# A nanobody against an ArnR1-like winged helix-turn-helix protein

The surface covered by this nanobody combines helical stretches, a short loop and the C-terminal end of an ArnR1-like winged helix-turn-helix domain-containing protein from a Thorarchaeota archaeon. All structures and binding effects here are computed rather than measured, and may be mistaken.

Target sequence: MESSESSTIATFSAETIRHLIGGMGIELLSLIQQGCVNDYELKRYSSITQGCLDVKIPLLKTLSLLTGDSDGYEITALGETFLQRVLGWED

Starting nanobody: DVQLVESGGGVVQPGGSLRLSCVASGYTSSLIVIGWYRQAPGKEREKVAHIFSAGGTVYADSAKGRFTISRDESKNTVYLQMNSLRPEDTAAYYCRAQGLGEGDDYWGQGTLVTVSS

In silico complex, binder last:
């Protein structure tokens, strides 16, 4: 039973997740996937504020799209799949 | 409704440069990302680069190091600076804009880039 916890979280649709995290959440995930892996880099390569990070990062982690902390974020496999579906990068 | 108009395409020799422009008009405040796609003759359309509302940029591997996406201060025009062009960059280049809603997915008419000697 416990071994399937992360599978259960994956039941949210891409449309639902897109609206929950918003455009700023999609931008954050995309920057992290490309290599902006800490708060300093995220703020350096965008106009994203610390206030936005303090709200969006916990949400992205709760949705299992992101892991790590302010010194080293890493996108999850679920996060990569979500971005490919929403942005159409792979197809 | 959003309208996207591309310009800046043309014929250029290998090693040359071009700057493409995409002017967005209409209901642009709902957009979260604008980017460029290309389709070479006989090939599938492929992603080139995106720029997001907060200025974050993402590039396809084929574009990294040679192409730069940017927008002007008004944020109604997105540019693709293409340097060190190669014959394999020959394609129709399309601007695409996306919003959060289903159906908020808009395409321009395309601008042709030909790289040949």
């Amino acid at each position: 039973m416990e071994s399937s916890e992360s599978s259960t979280i994956a039941t949210f649709s891409a449309e639902t997740i897109r609206h929950l995290i918003g455009g700023m959440g999609i931008e954050l995930l995309s920057l992290i996937q490309q290599g902006c892996v800490n708060d300093y880099e995220l703020k350096r390569y965008s106009s994203i504020t610390q206030g936005c990070l303090d709200v969006k990062i916990p949400l992205l982690k709760t949705l299992s799209l992101l892991t790590g902390d302010s010194d080293g974020y890493e996108i999850t496999a679920l996060g990569e799949t979500f971005l490919q579906r929403v942005l159409g990068w792979e197809d | 409704d959003v309208q996207l108009v591309e310009s800046g395409g043309g014929v250029v020799q290998p090693g040359g440069s071009l700057r493409l422009s995409c002017v967005a008009s209409g209901y642009t405040s709902s957009l979260i990302v604008i980017g460029w796609y290309r389709q070479a003759p006989g090939k599938e359309r492929e992603k080139v680069a995106h720029i997001f509302s907060a200025g974050g940029t993402v590039y396809a591997d084929s574009a990294k190091g040679r192409f730069t996406i940017s927008r002007d201060e008004s944020k109604n025009t997105v540019y693709l600076q293409m340097n060190s062009l190669r014959p394999e960059d020959t394609a129709a280049y399309y601007c695409r804009a996306q919003g959060l809603g289903e159906g908020d997915d808009y395409w321009g008419q395309g601008t042709l880039v030909t790289v040949s000697s």

Numbering is sequential along each chain and follows no antibody scheme. Replacements are always in the nanobody, and each variant is built on and compared with the best design so far.

## CDR2 and its neighbouring loops

Proline in place of Val58, with histidine in place of Tyr59, gives a large predicted loss. Val58 originally packs against target Ser30 and Gln34, and the Tyr59 backbone hydrogen-bonds to Gln34. The variant has no reliable pose. Proline may distort this stretch of CDR2, but the two effects cannot be separated.

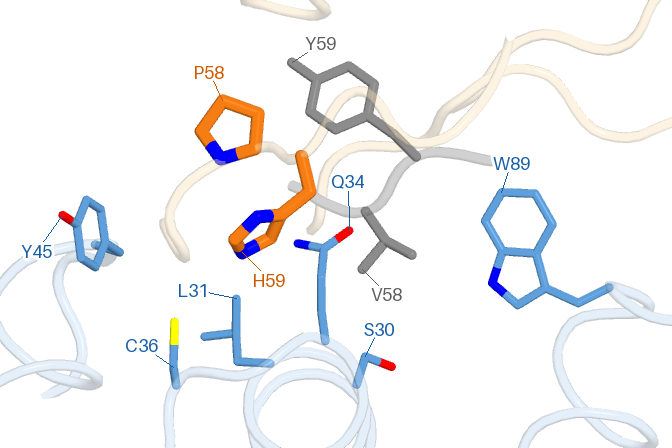
Pro58 and His59, overlaid on the earlier pose near target Ser30 and Gln34, with old side chains gray, new ones orange and target residues blue. Here and below, any dashes link polar atoms that lie close in one sampled model; a bond that most other predictions lack is treated as absent in the text.

Glutamate in place of Ser53, with aspartate in place of Gly99, is predicted to strengthen binding. Ser53 only grazes target Glu27, whereas the longer Glu53 packs against target Gly23 and Met24. Position 99, previously without steady contact, makes a backbone hydrogen bond to target Arg18. Gly101 gains one to target His19, while Thr57 and Tyr59 lose theirs to target Gln34. Either replacement could be responsible, and both are carried forward.

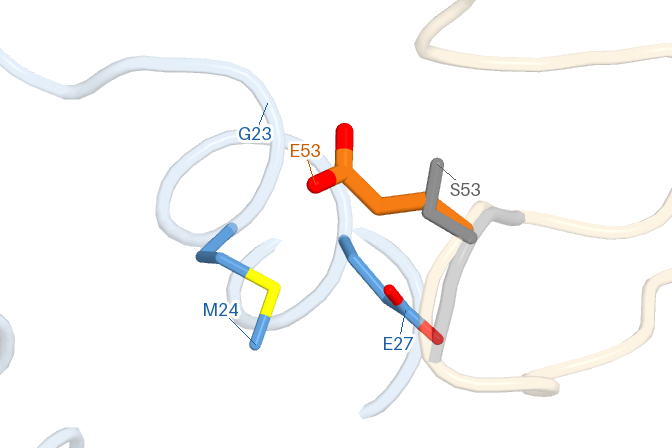
Glutamate in place of Ser53, with target Gly23, Met24 and Glu27.

Arginine in place of Ile32 and asparagine in place of Gly103 together produce a large predicted loss. Ile32 rests on target Gly23, but Arg32 finds no steady partner. Although Asn103 hydrogen-bonds to target Arg18, the pose shifts and the backbones of Asp99 and Leu100 let go of that residue. The bare surface over a helical glycine may suit a compact hydrophobic group better than a long, charged one.

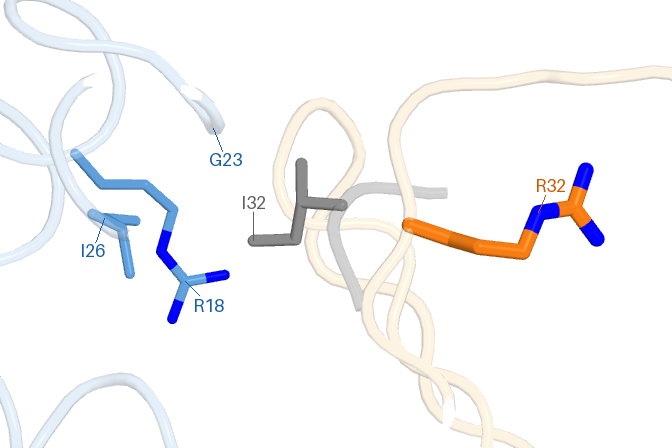
Arginine in place of Ile32, with target Arg18, Gly23 and Ile26.

With valine in place of Glu53 and serine in place of Gly103, binding is predicted to weaken. Val53 gives up the packing on target Gly23 and Met24 and merely brushes Glu27. Ser103, like glycine, scarcely reaches target Arg18. The shorter reach at position 53 is a plausible cause, though it is not isolated.

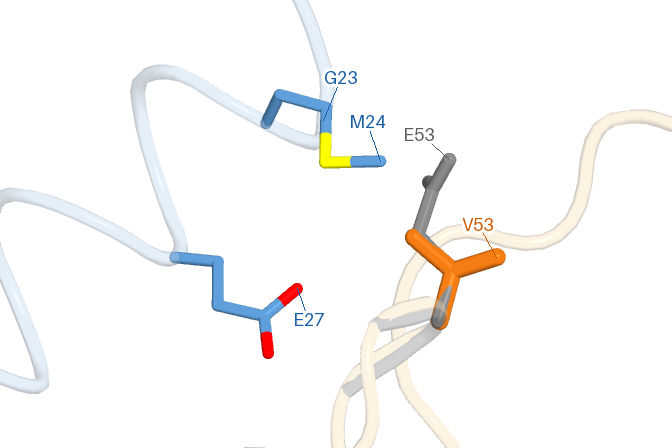
Valine in place of Glu53, with target Gly23, Met24 and Glu27.

Phenylalanine in place of Ala54 brings a predicted gain and is kept. Alanine already packs against target Met24 and Ile48, with backbone hydrogen bonds to Glu27 and Ser47. The ring preserves all of these and adds packing against Glu27, probably filling a partly hydrophobic site more completely.

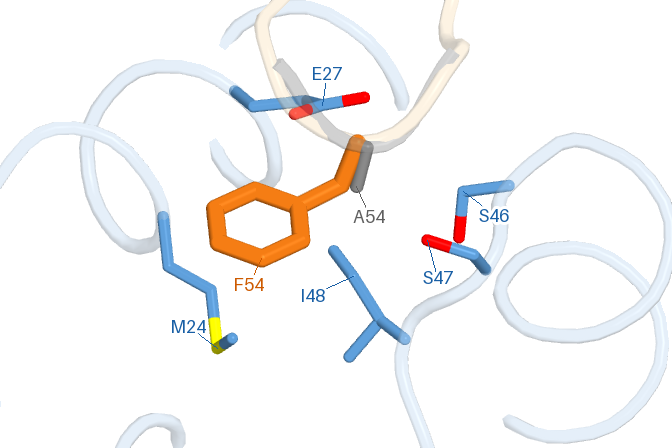
Phenylalanine in place of Ala54, with target Met24, Glu27, Ser47 and Ile48.

## The edges of CDR3 and CDR1

Proline in place of Glu102, with glutamate in place of Asp104, leaves predicted binding essentially unchanged. Either residue at 102 only skims target Arg18, and neither acid at 104 has a steady partner. A new contact between framework Lys47 and target Asp91 brings no evident benefit.

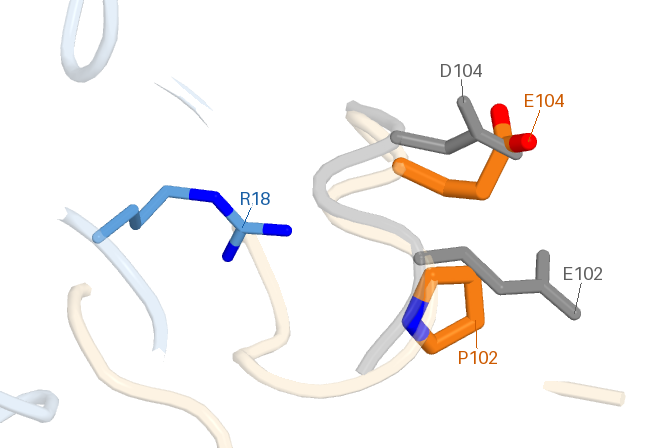
Proline in place of Glu102 and glutamate in place of Asp104, with target Arg18.

Aspartate in place of Ser29, again with proline in place of Glu102, is also predicted to be neutral. Position 29 stays clear of the target and position 102 remains marginal. Elsewhere, Lys47 and Gln98 gain hydrogen bonds to the target backbone and Leu100 packs on target Arg18, to little overall effect.

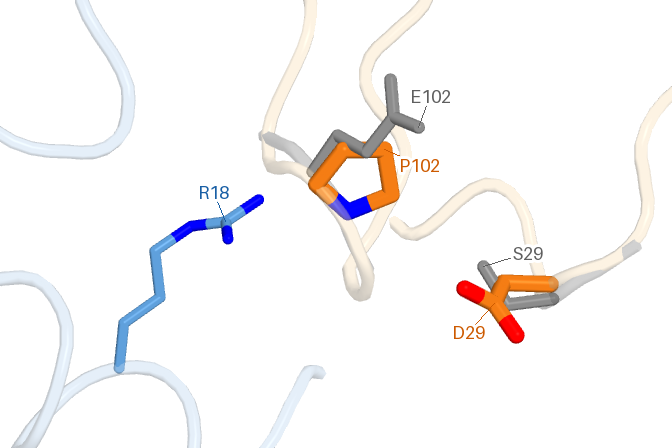
Proline in place of Glu102 and aspartate in place of Ser29, with target Arg18.

On its own, proline in place of Glu102 makes no appreciable predicted difference. Contact with target Arg18 is faint before and after, suggesting that the glutamate's charge contributes little.

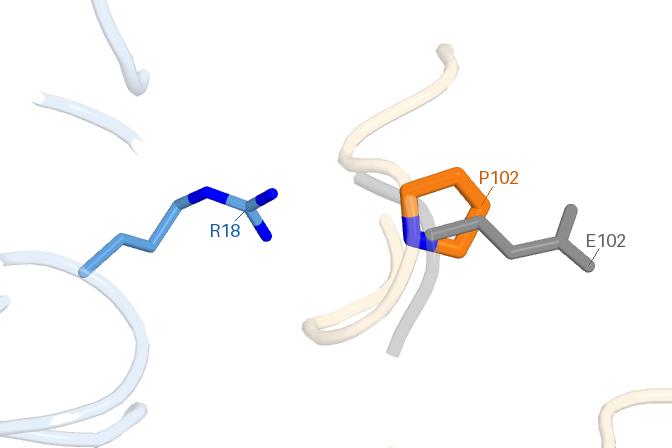
Proline in place of Glu102, with target Arg18.

Threonine in place of Ile34 has a negligible predicted effect. Both branched side chains lie at the fringe of target Trp89, so the more polar one probably has little packing to lose. None of these neutral variants is retained.

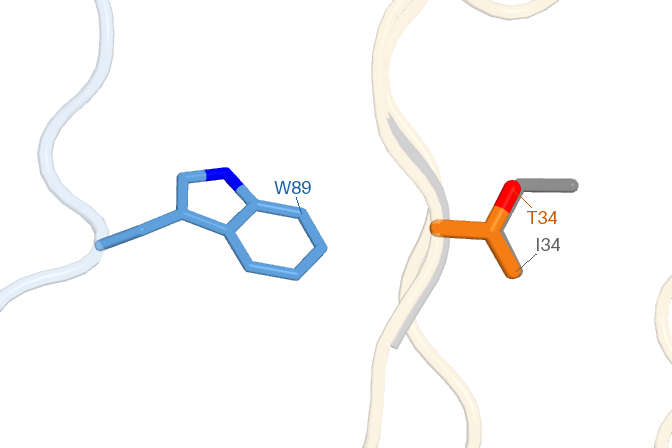
Threonine in place of Ile34, with target Trp89.

## CDR2 and the region around target Trp89

Combining threonine in place of Ile34 with serine in place of Phe54 is predicted to weaken binding sharply. Thr34 drifts from target Trp89. Ser54 keeps the backbone hydrogen bonds and adds a side-chain bond to target Glu27, but loses the packing on Met24, Glu27 and Ile48. Since Thr34 alone is neutral, the missing ring is the likely cause.

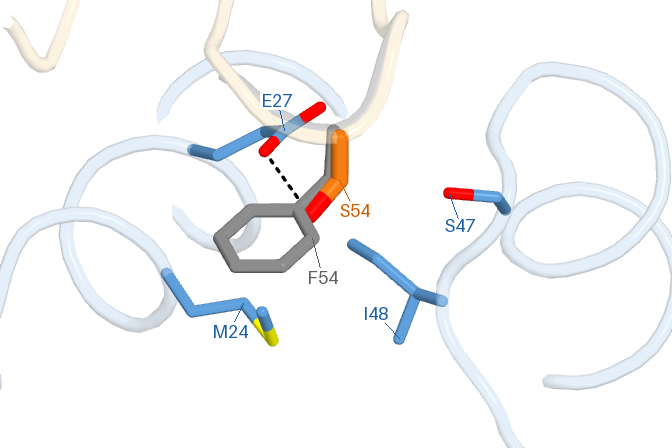
Serine in place of Phe54, with target Met24, Glu27, Ser47 and Ile48.

Threonine in place of Gly56, with isoleucine in place of Arg96, results in a predicted loss. Thr56 keeps glycine's backbone bond to target Glu27, adds a side-chain bond, and packs on Glu27 and Leu31. Ile96, however, gives up arginine's hydrogen bond to the target Gly88 backbone and most of its contact with Trp89. Val58 also leaves target Gln34. Strain in the CDR2 turn or the lost arginine contacts could outweigh the additions.

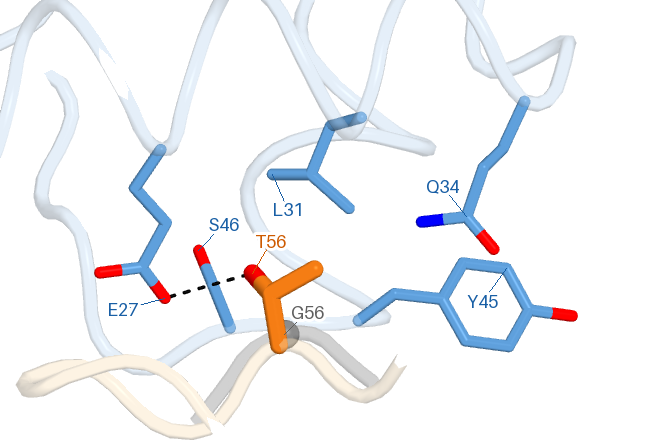
Threonine in place of Gly56, with target Glu27, Leu31 and Gln34.

Serine in place of Phe54, paired with proline in place of Glu102, carries a large predicted loss. Ser54 again trades the ring's packing for a hydrogen bond to target Glu27. Pro102 now grazes target Glu15, and Gly101 loses its bond to target His19. Proline is tolerated alone, which again implicates serine.

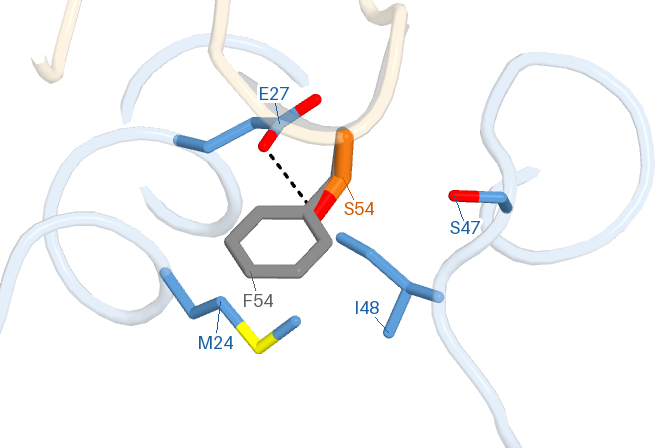
Serine in place of Phe54, with target Met24, Glu27, Ser47 and Ile48.

Asparagine in place of His50, together with proline in place of Glu102, is predicted to strengthen binding, and both are carried forward. His50 packs on target Trp89, whereas Asn50 has no steady contact, and Pro102 stays peripheral. Tyr37 also leaves Trp89, and Gln98 and Gly101 each lose a hydrogen bond. In exchange, Thr57 and Tyr59 regain their backbone bonds to target Gln34, and Val58 packs on target Ser30. With proline neutral alone, the smaller residue at 50 probably helps, perhaps by letting CDR2 settle against the helix.

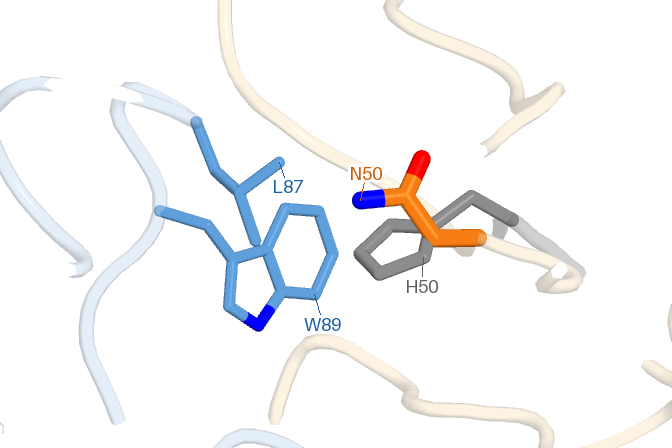
Asparagine in place of His50, with target Leu87 and Trp89.

Lysine in place of Phe54, with leucine in place of Gly56, is predicted to weaken binding severely. No dependable pose remains to compare with the ring's packing or glycine's backbone bond to target Glu27. A charge beside target Met24 and Ile48, or added bulk in the turn, could each be disruptive.

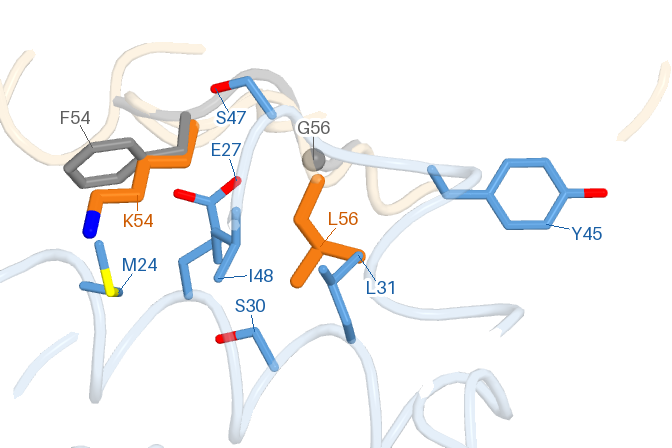
Lys54 and Leu56, overlaid on the earlier pose near target Met24, Glu27, Leu31 and Ile48.

A large predicted loss follows from tyrosine in place of Phe52 with lysine in place of Pro102. Phe52 packs against target Glu27, Ser30 and Leu87, while Pro102 just skims target Arg18. The variant's placement is too uncertain to assign contacts. The hydroxyl may crowd a snug site, or lysine may be repelled by Arg18.

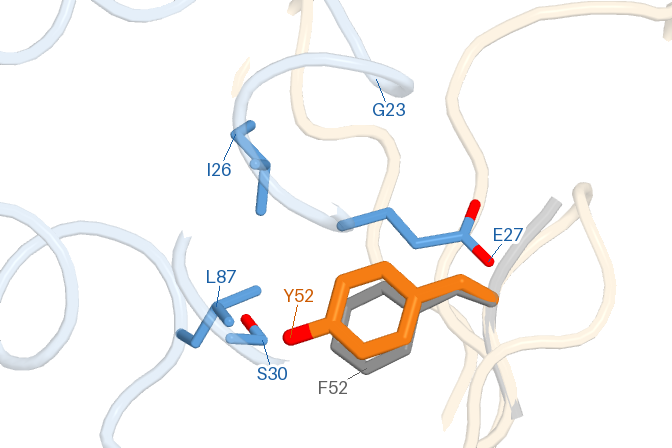
Tyrosine in place of Phe52, overlaid on the earlier pose near target Glu27, Ser30 and Leu87.

## CDR3 and the CDR2 turn

Asparagine in place of Arg96, with valine in place of Gly103, yields no clear predicted change. Asn96 loses the hydrogen bond to the target Leu87 backbone, and Leu100 loses its bond to target Arg18. Val103 packs on target Glu15, whereas glycine barely reaches Arg18. These changes may offset each other, or each may matter little.

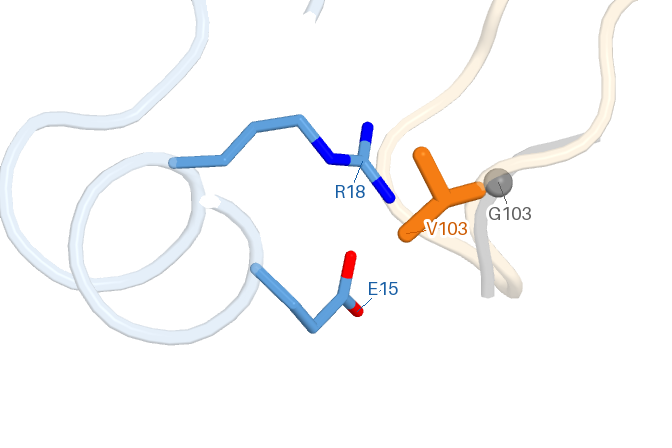
Valine in place of Gly103, with target Glu15 and Arg18.

Arginine in place of Gly101 leaves predicted binding about level. The hydrogen bond to target Arg18 persists, presumably because it uses the nanobody backbone. Tyr37 regains contact with target Trp89 without evident benefit.

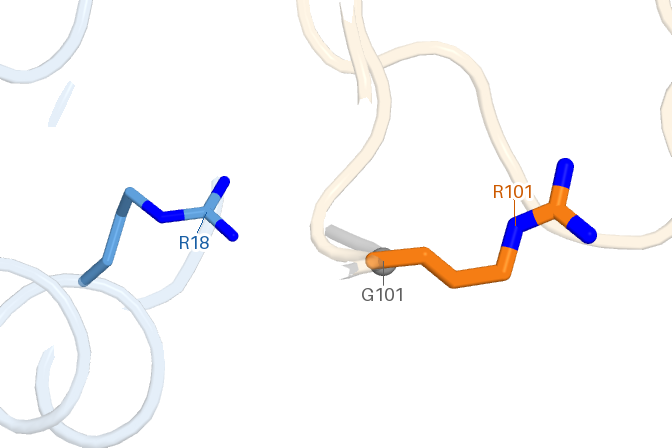
Arginine in place of Gly101, with target Arg18.

Serine in place of Phe54, by itself, causes a large predicted loss. Its hydrogen bond to target Glu27 apparently cannot replace the packing on Met24, Glu27 and Ile48. Phe52 also loses target Leu87, and Gly55 and Thr57 lose backbone bonds, suggesting that the ring steadies the surrounding loop.

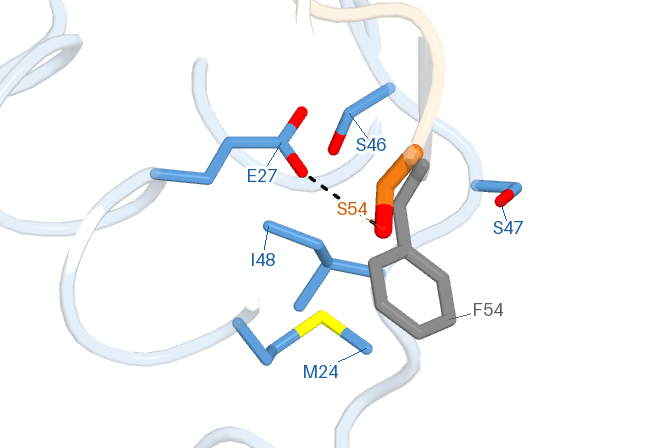
Serine in place of Phe54, with target Met24, Glu27, Ser47 and Ile48.

## The assembled interface

The best design overall carries Asn50, Glu53, Phe54, Asp99 and Pro102. It has a confidently modelled interface and a large predicted gain over the starting nanobody.

Final nanobody: DVQLVESGGGVVQPGGSLRLSCVASGYTSSLIVIGWYRQAPGKEREKVANIFEFGGTVYADSAKGRFTISRDESKNTVYLQMNSLRPEDTAAYYCRAQDLGPGDDYWGQGTLVTVSS

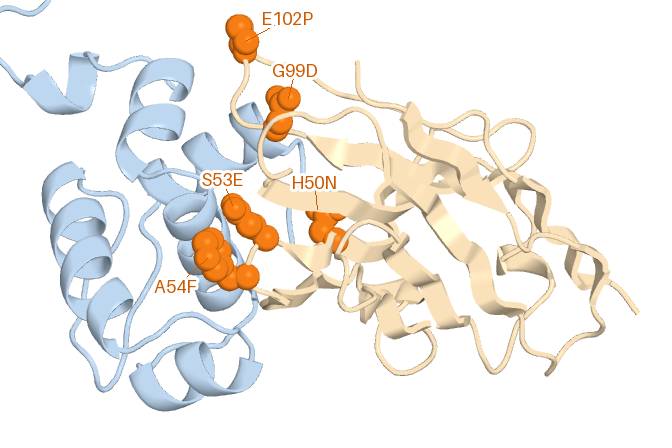
The final complex, with the target pale blue, the nanobody pale orange and side chains that differ from the start as orange spheres.

The predictions most clearly favor a large hydrophobic side chain at nanobody position 54, against target Met24, Glu27 and Ile48. Phenylalanine outperforms alanine, and serine fares poorly in every setting. Less certainly, because the evidence comes from paired replacements, they favor keeping Phe52 against the target helix, Ile32 over target Gly23, Gly56 in the turn and Val58 beside target Ser30 and Gln34. Asparagine appears preferable to histidine at 50, and glutamate to valine at 53, although Glu53 has no steady contact in the final model.

Much of the remaining interface uses the nanobody backbone: CDR2 bonds to target Glu27, Gln34 and Ser47, and CDR3 to target Arg18 and His19. Positions 29, 34, 101 and 104 tolerate the replacements tried. The predictions argue against exchanging hydrophobic packing for an extra hydrogen bond, and suggest caution with positive charge at 32 or 54, bulk at 56 and proline at 58.